# An antibody Fv against an Actinoplanes anti-sigma factor antagonist

The target, an anti-sigma factor antagonist from Actinoplanes or possibly one domain of it: MSFLHEYEGRYPQDDLAPLVMAVRDVDAVVALAGEIDMDNAAQVRQFLDGVLQREQPRNLVIDMGEVTFLGSAGIHALLHCHTNADRLGSRLEIQHIRPQIQQVLEICGVTDMFHVSV

The starting Fv: VH: EVKLLESGPGLVQPSQTLSLTCTVSGFSLSNNKVSWVRQPPGKGLEWIAAIWFDDRKDYNSALKSRLSINRDTSKSQVFLKMNSLQTEDTAIYFCTRIDPKDQTQYWGPGTMVTVSS VL: DIQMTQSPPSLSASLGDKVTITCQASQDILDFLAWYQQKPGKAPRQLIRYASTLSLGTPSRFSGSGSGRDFSFSISNVASEDIASYYCLQEFKLDTFGAGTKLEIK

The predicted pose of the binder on its target:
């Protein structure tokens, strides 16, 4: 039976762009929303690493459908999490990536690694 | 308690096929990756292969043409086969696993394989 | 394949010395480098993961640093129980061990 996990994401009250992170399913589906950049990339990595350690999932699915910006620090965080998933024996997959974000990943040469699907 | 235990033939002749078994307990192969590492006597460690929860397989590129890794999840066993054995394949063969919860790497005691005529 | 060049192949040290072992990767591996200790007749034991994070039970006299391609491992205040071979391992893509460093106490 699926159950909700506590949200670990941060809601800035003032000038910062919001980052939302939520686990939607016991199968370790993580929804990300907002902008991922240098200011919050470490929090994204720590959140995803925590899911891998706590849930020990076969698959970790990252739904990026509501991610509107992915900077180089965010790409490194996702690459680090993918590599850590592989090291721990899990499969990381990214879903629902917006075309602009997909173009960034293609330029960086990492789309095959992430098992990206539309 | 997490355990891995290798078993194998001990002595084999060149050109024959090596068959090794890793029997595991304390975790499920349906949720975990298991790897093989070998060490020739007096030499360093060499990663050989891994098998994943979904039967995906990775091999050391230099050995890939001679290797086959498989598993039987119901028996908690992982199998390694290596064809066309040579004397330089003489080594202690270990199976290993990283526990995601504490990130500790667990090793079996290893099994010695001697390739000699 | 990612190659790991470990130096030196052997070290001789006095008790209380500081020793340093290096590994260089043939490509950027981020911080996915571990350090292992192996005593004769035993399976390897992980001392450090993520280049600098001490594994459970690793004494604080062990340390690691580096990222990208260049990594260092140090033992401060070398003790007799540190007689062993030491290996780096890259875990970025597949796995590749360095050739190892044998530490002896004189």

The site spans helical target residues, including Gln53, His80, Thr83, Asn84, Asp86, Arg87 and Leu88, along with Arg58 in a loop and Arg91 on a strand. Binder residues are marked HC (heavy chain) or LC (light chain) and numbered sequentially along each chain. All structures and effects on binding come from prediction, not laboratory measurement.

## The light chain aromatics

Round 1 makes the swap LC Tyr50→Trp in CDR-L2, where the tyrosine hydrogen-bonds to target Asn84 and Arg87. Given this swap, the model would expect diminished binding. The tryptophan rests against target His80 and makes neither bond, probably because its larger ring lacks the hydroxyl. The starting design remains the current lead.

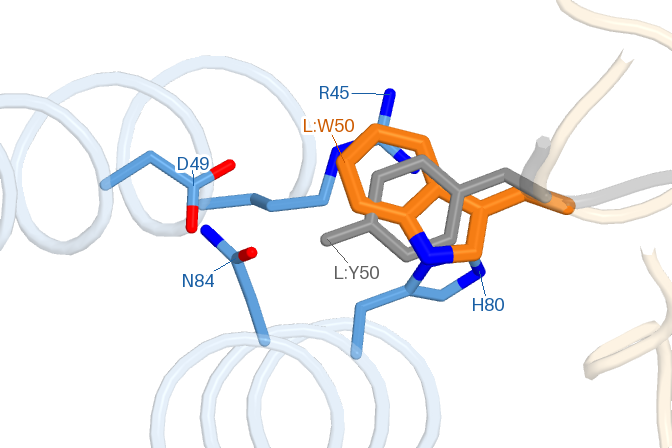
LC Tyr50→Trp near target His80 and Asn84, with the old side chain (overlaid on the new pose) gray, the new one orange and target residues blue. In every panel, a dashed line is a polar contact in that particular model; only those that persist from model to model count as bonds in the text.

Round 2 tries LC Phe32→Tyr in CDR-L1, where the phenylalanine ring lies against target His80, Thr83 and Asn84. The predicted interaction suffers badly, and tyrosine is dropped. No reliable pose emerges, but a snug site may have no room for an added hydroxyl.

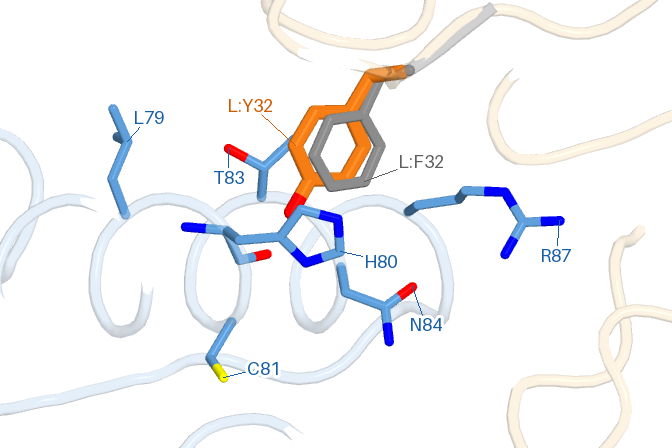
LC Phe32→Tyr laid onto the earlier pose, near target His80, Thr83, Asn84 and Arg87.

## The heavy chain loops

In round 3, HC Arg56→Asn replaces a CDR-H2 residue that forms a salt bridge with target Asp86. The variant is predicted to bind more strongly, and becomes the current lead. Asn56 lies against target Arg91. Elsewhere, HC Gln103 gains contact with target Leu88 and LC Tyr50 with target Arg87, while HC Lys33 loses its bond to the Arg87 backbone. The salt bridge appears dispensable, though these scattered shifts give no single cause for the gain.

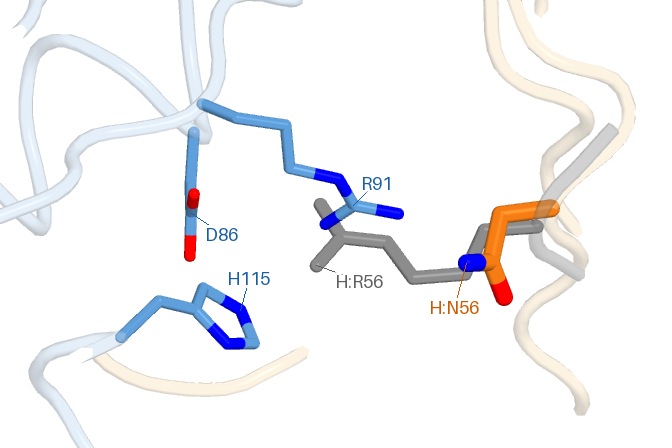
HC Arg56→Asn with target Asp86, Arg91 and His115.

Round 4 tests HC Gln103→Thr in CDR-H3, where the glutamine hydrogen-bonds to target Arg87 and touches Leu88. The swap is expected to improve binding and is carried forward. Threonine keeps the Leu88 contact, adds one with target Gln53 and bonds to Arg87 through its own backbone. Its short, branched side chain may let the loop settle closer to these helical residues.

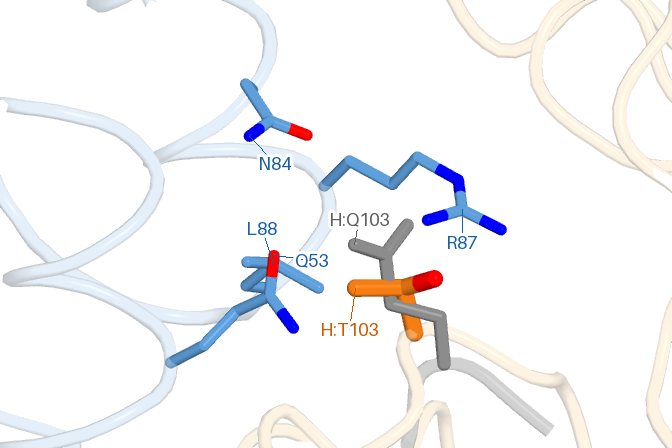
HC Gln103→Thr among target Gln53, Asn84, Arg87 and Leu88.

Round 5 brings HC Ser30→Ala to CDR-H1, where the serine's backbone hydrogen-bonds to target Arg58. Carrying alanine, the binder is predicted to attach far less firmly, so serine stays. Ala30 only grazes Arg58. HC Phe53 and Pro100 gain contacts with target Gly89 and Leu88 respectively, but HC Thr103 loses its hold on Gln53, Arg87 and Leu88. This wider rearrangement may matter more than the local bond.

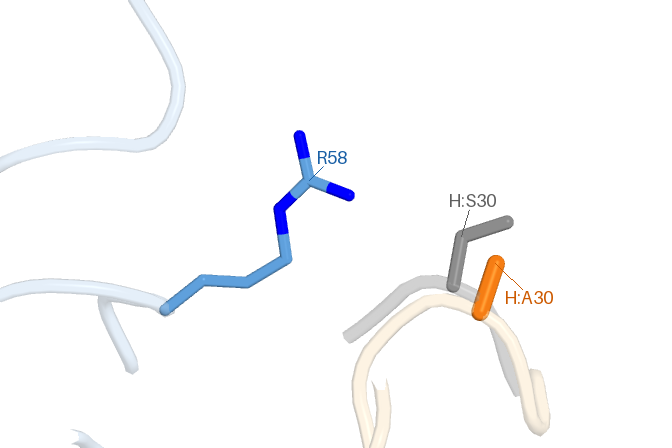
HC Ser30→Ala beside target Arg58.

Round 6 makes HC Gln105→Arg at a CDR-H3 position with no lasting target contact. Taken on its own, the swap appears to favor binding in the model, and it joins the current lead. The arginine finds no steady partner on the target either, so contacts do not explain the gain.

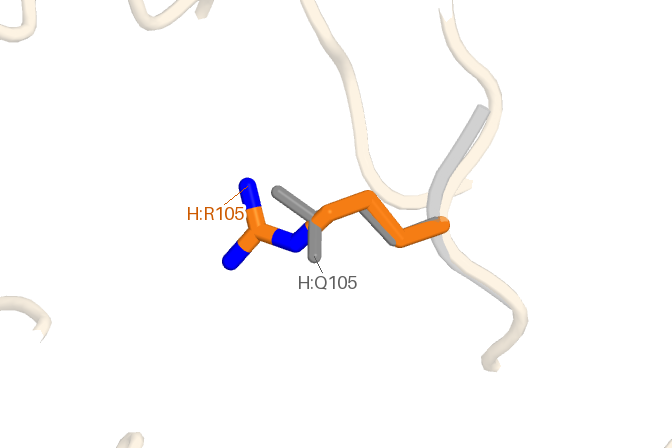
HC Gln105→Arg, with no target residue close enough to draw.

## Around target Arg87

Round 7 tries LC Glu91→Tyr in CDR-L3, where the glutamate lies against target Arg87 and forms a salt bridge with it. The model would expect greatly diminished binding, and glutamate is kept. The variant cannot be placed with confidence. A bulky, neutral ring presumably makes a poor substitute for a carboxylate that offsets the arginine's charge.

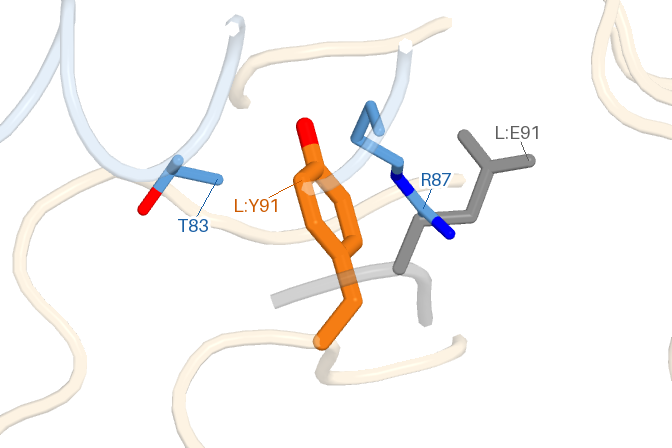
LC Glu91→Tyr with target Thr83 and Arg87.

In round 8, HC Ile98→Gln changes a CDR-H3 residue that presses against target Arg87. The computed interaction suffers severely, leaving the current lead in place. The pose is too uncertain to read, but isoleucine plausibly gives the arginine a nonpolar surface that a flexible, polar glutamine cannot.

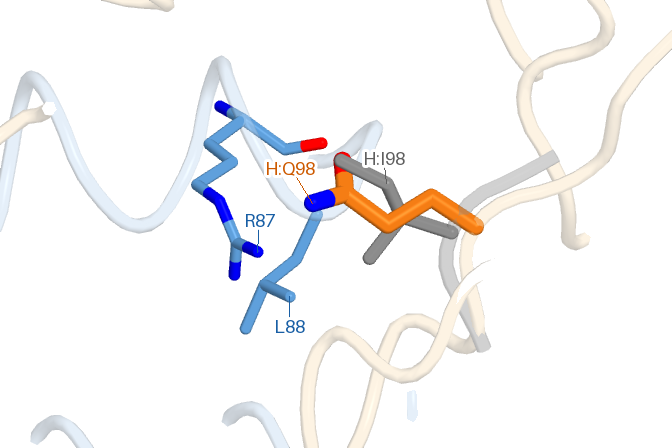
HC Ile98→Gln laid onto the earlier pose, near target Arg87 and Leu88.

Round 9 tests LC Tyr50→Ile. In the current lead, the tyrosine both touches and hydrogen-bonds to target Asn84 and Arg87. The variant is predicted to bind less strongly and is set aside. Isoleucine retains only nonbonded contact with Arg87. Like tryptophan, it gives up both hydrogen bonds, suggesting that hydrophobic bulk alone is not enough here.

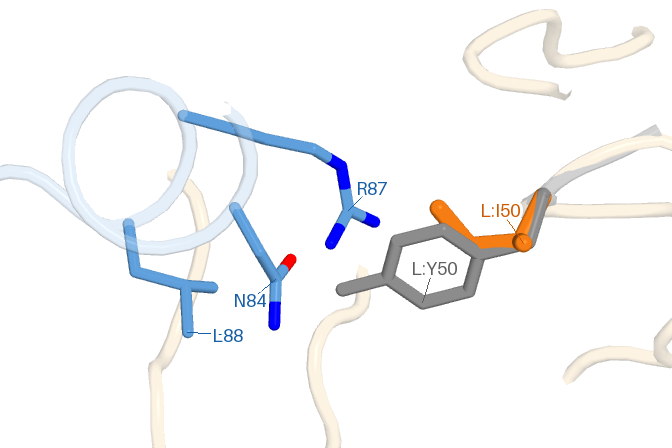
LC Tyr50→Ile with target Asn84, Arg87 and Leu88.

Round 10 makes HC Ile98→Thr, again replacing the isoleucine that lies against target Arg87. This is expected to weaken binding sharply, so isoleucine stays. No dependable pose results. Threonine shares isoleucine's branching but is smaller and polar, so the two swaps here together point to a need for nonpolar bulk.

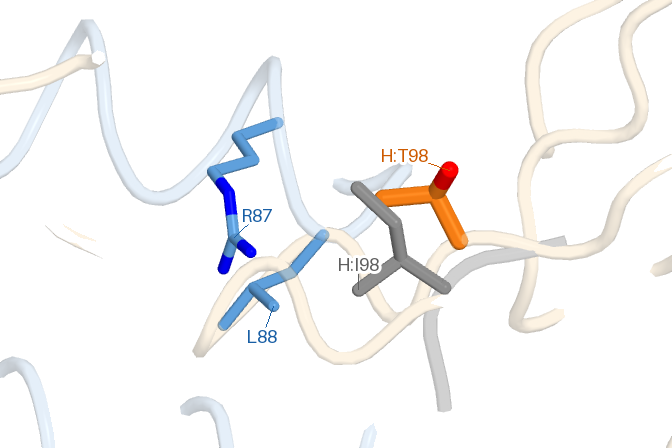
HC Ile98→Thr laid onto the earlier pose, near target Arg87 and Leu88.

## Facing target Arg58 and Arg91

Round 11 tries HC Ser30→Lys, at the residue whose backbone bonds to target Arg58. Carrying lysine, the binder is predicted to attach about as firmly, and the current lead is retained. Lys30 makes only glancing contact with Arg58, just as alanine does. Losing the hydrogen bond therefore seems insufficient to explain alanine's penalty, and the local contacts do not distinguish the two.

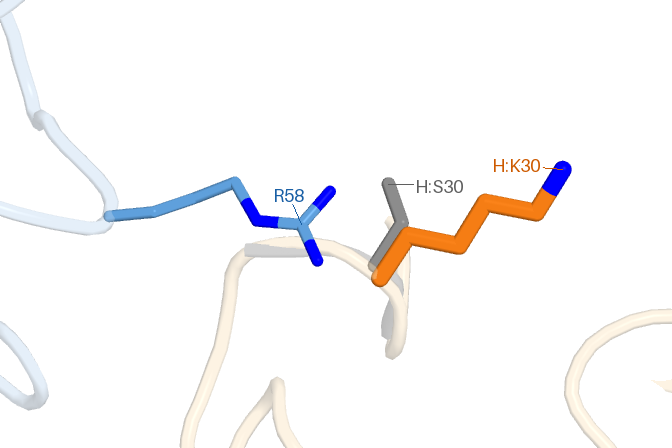
HC Ser30→Lys beside target Arg58.

Round 12, HC Asn56→Arg, restores the starting residue where asparagine now only brushes target Arg91. The swap appears roughly binding-neutral in the model, and asparagine stays. Arg56 lies against Arg91, bringing like charges together, and does not regain its bridge to target Asp86. HC Lys101 also picks up contact with target Gln56. Added contact may offset the repulsion, and asparagine's advantage in round 3 seems to depend on the rest of the design.

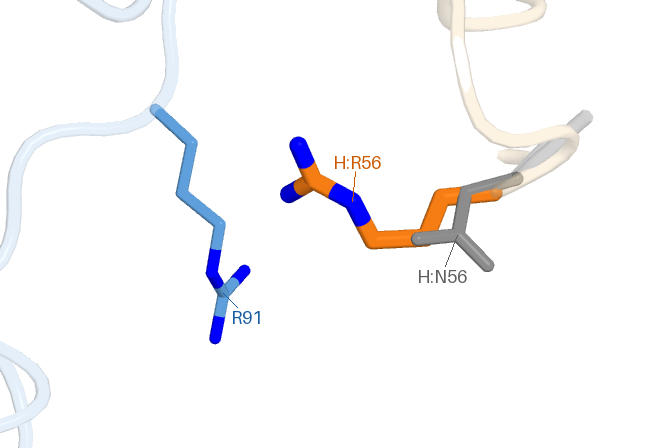
HC Asn56→Arg beside target Arg91.

## The light chain against the helix

Round 13 makes LC Phe32→Gly, removing a ring that now touches target His80, Thr83, Asn84 and Arg87. The model would expect much diminished binding, and phenylalanine is kept. There is no trustworthy pose, but glycine would leave a gap against the helix and could loosen the loop. With tyrosine also disfavored, the site seems to suit a plain phenyl ring.

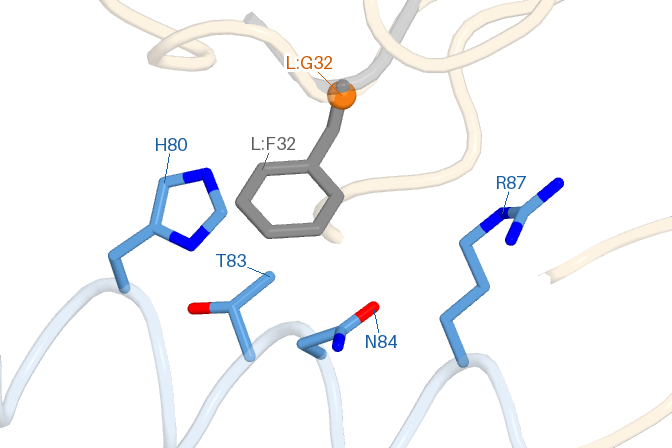
LC Phe32→Gly laid onto the earlier pose, near target His80, Thr83, Asn84 and Arg87.

Round 14 tests LC Glu91→Lys, replacing the salt-bridge partner of target Arg87. The predicted interaction suffers heavily, and the swap is not adopted. Although no pose is secure, lysine would probably turn attraction into repulsion. Both replacements tried here remove the negative charge, which is likely their shared problem.

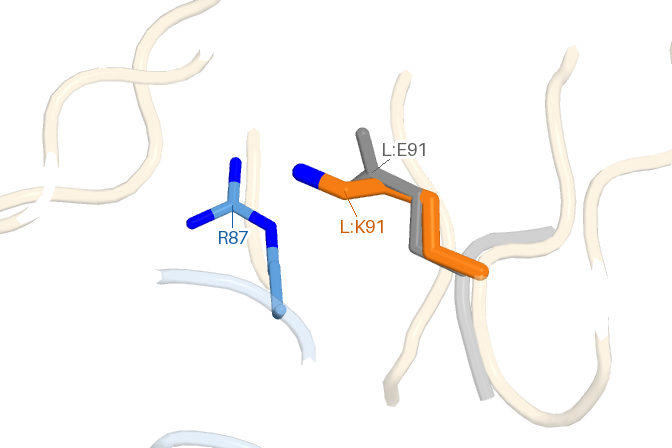
LC Glu91→Lys laid onto the earlier pose, near target Arg87.

## The interface as a whole

The best design carries HC Arg56→Asn, HC Gln103→Thr and HC Gln105→Arg. It is predicted to bind far better than the starting Fv, through a confidently modelled interface.

Its sequence: VH: EVKLLESGPGLVQPSQTLSLTCTVSGFSLSNNKVSWVRQPPGKGLEWIAAIWFDDNKDYNSALKSRLSINRDTSKSQVFLKMNSLQTEDTAIYFCTRIDPKDTTRYWGPGTMVTVSS VL: DIQMTQSPPSLSASLGDKVTITCQASQDILDFLAWYQQKPGKAPRQLIRYASTLSLGTPSRFSGSGSGRDFSFSISNVASEDIASYYCLQEFKLDTFGAGTKLEIK

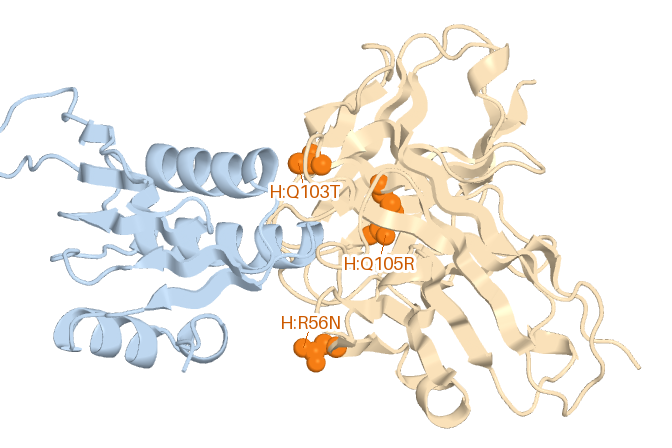
The final complex, with the target pale blue, the binder pale orange and the side chains that differ from the start as orange spheres.

The predictions favor a binder that surrounds target Arg87 with complementary chemistry: a negative charge at LC Glu91, nonpolar bulk at HC Ile98, and a ring that can hydrogen-bond at LC Tyr50, which also engages target Asn84. LC Phe32 covers the adjoining helix surface. At HC 103, compact threonine is preferred to glutamine, reaching target Gln53 and Leu88 while its backbone bonds to Arg87.

In the model, HC Trp52, Phe53 and Asp54 meet target Arg91, and LC Asp31 pairs with target Arg45, though none of these is tested by a swap. HC 56 accepts asparagine or arginine in the improved design, HC 30 accepts serine or lysine, and arginine at HC 105 helps for reasons that remain unclear.

The changes the predictions disfavor are loss of the negative charge at LC 91, polar residues at HC 98, a hydroxyl on or removal of the LC 32 ring, tryptophan or isoleucine at LC 50, and alanine at HC 30.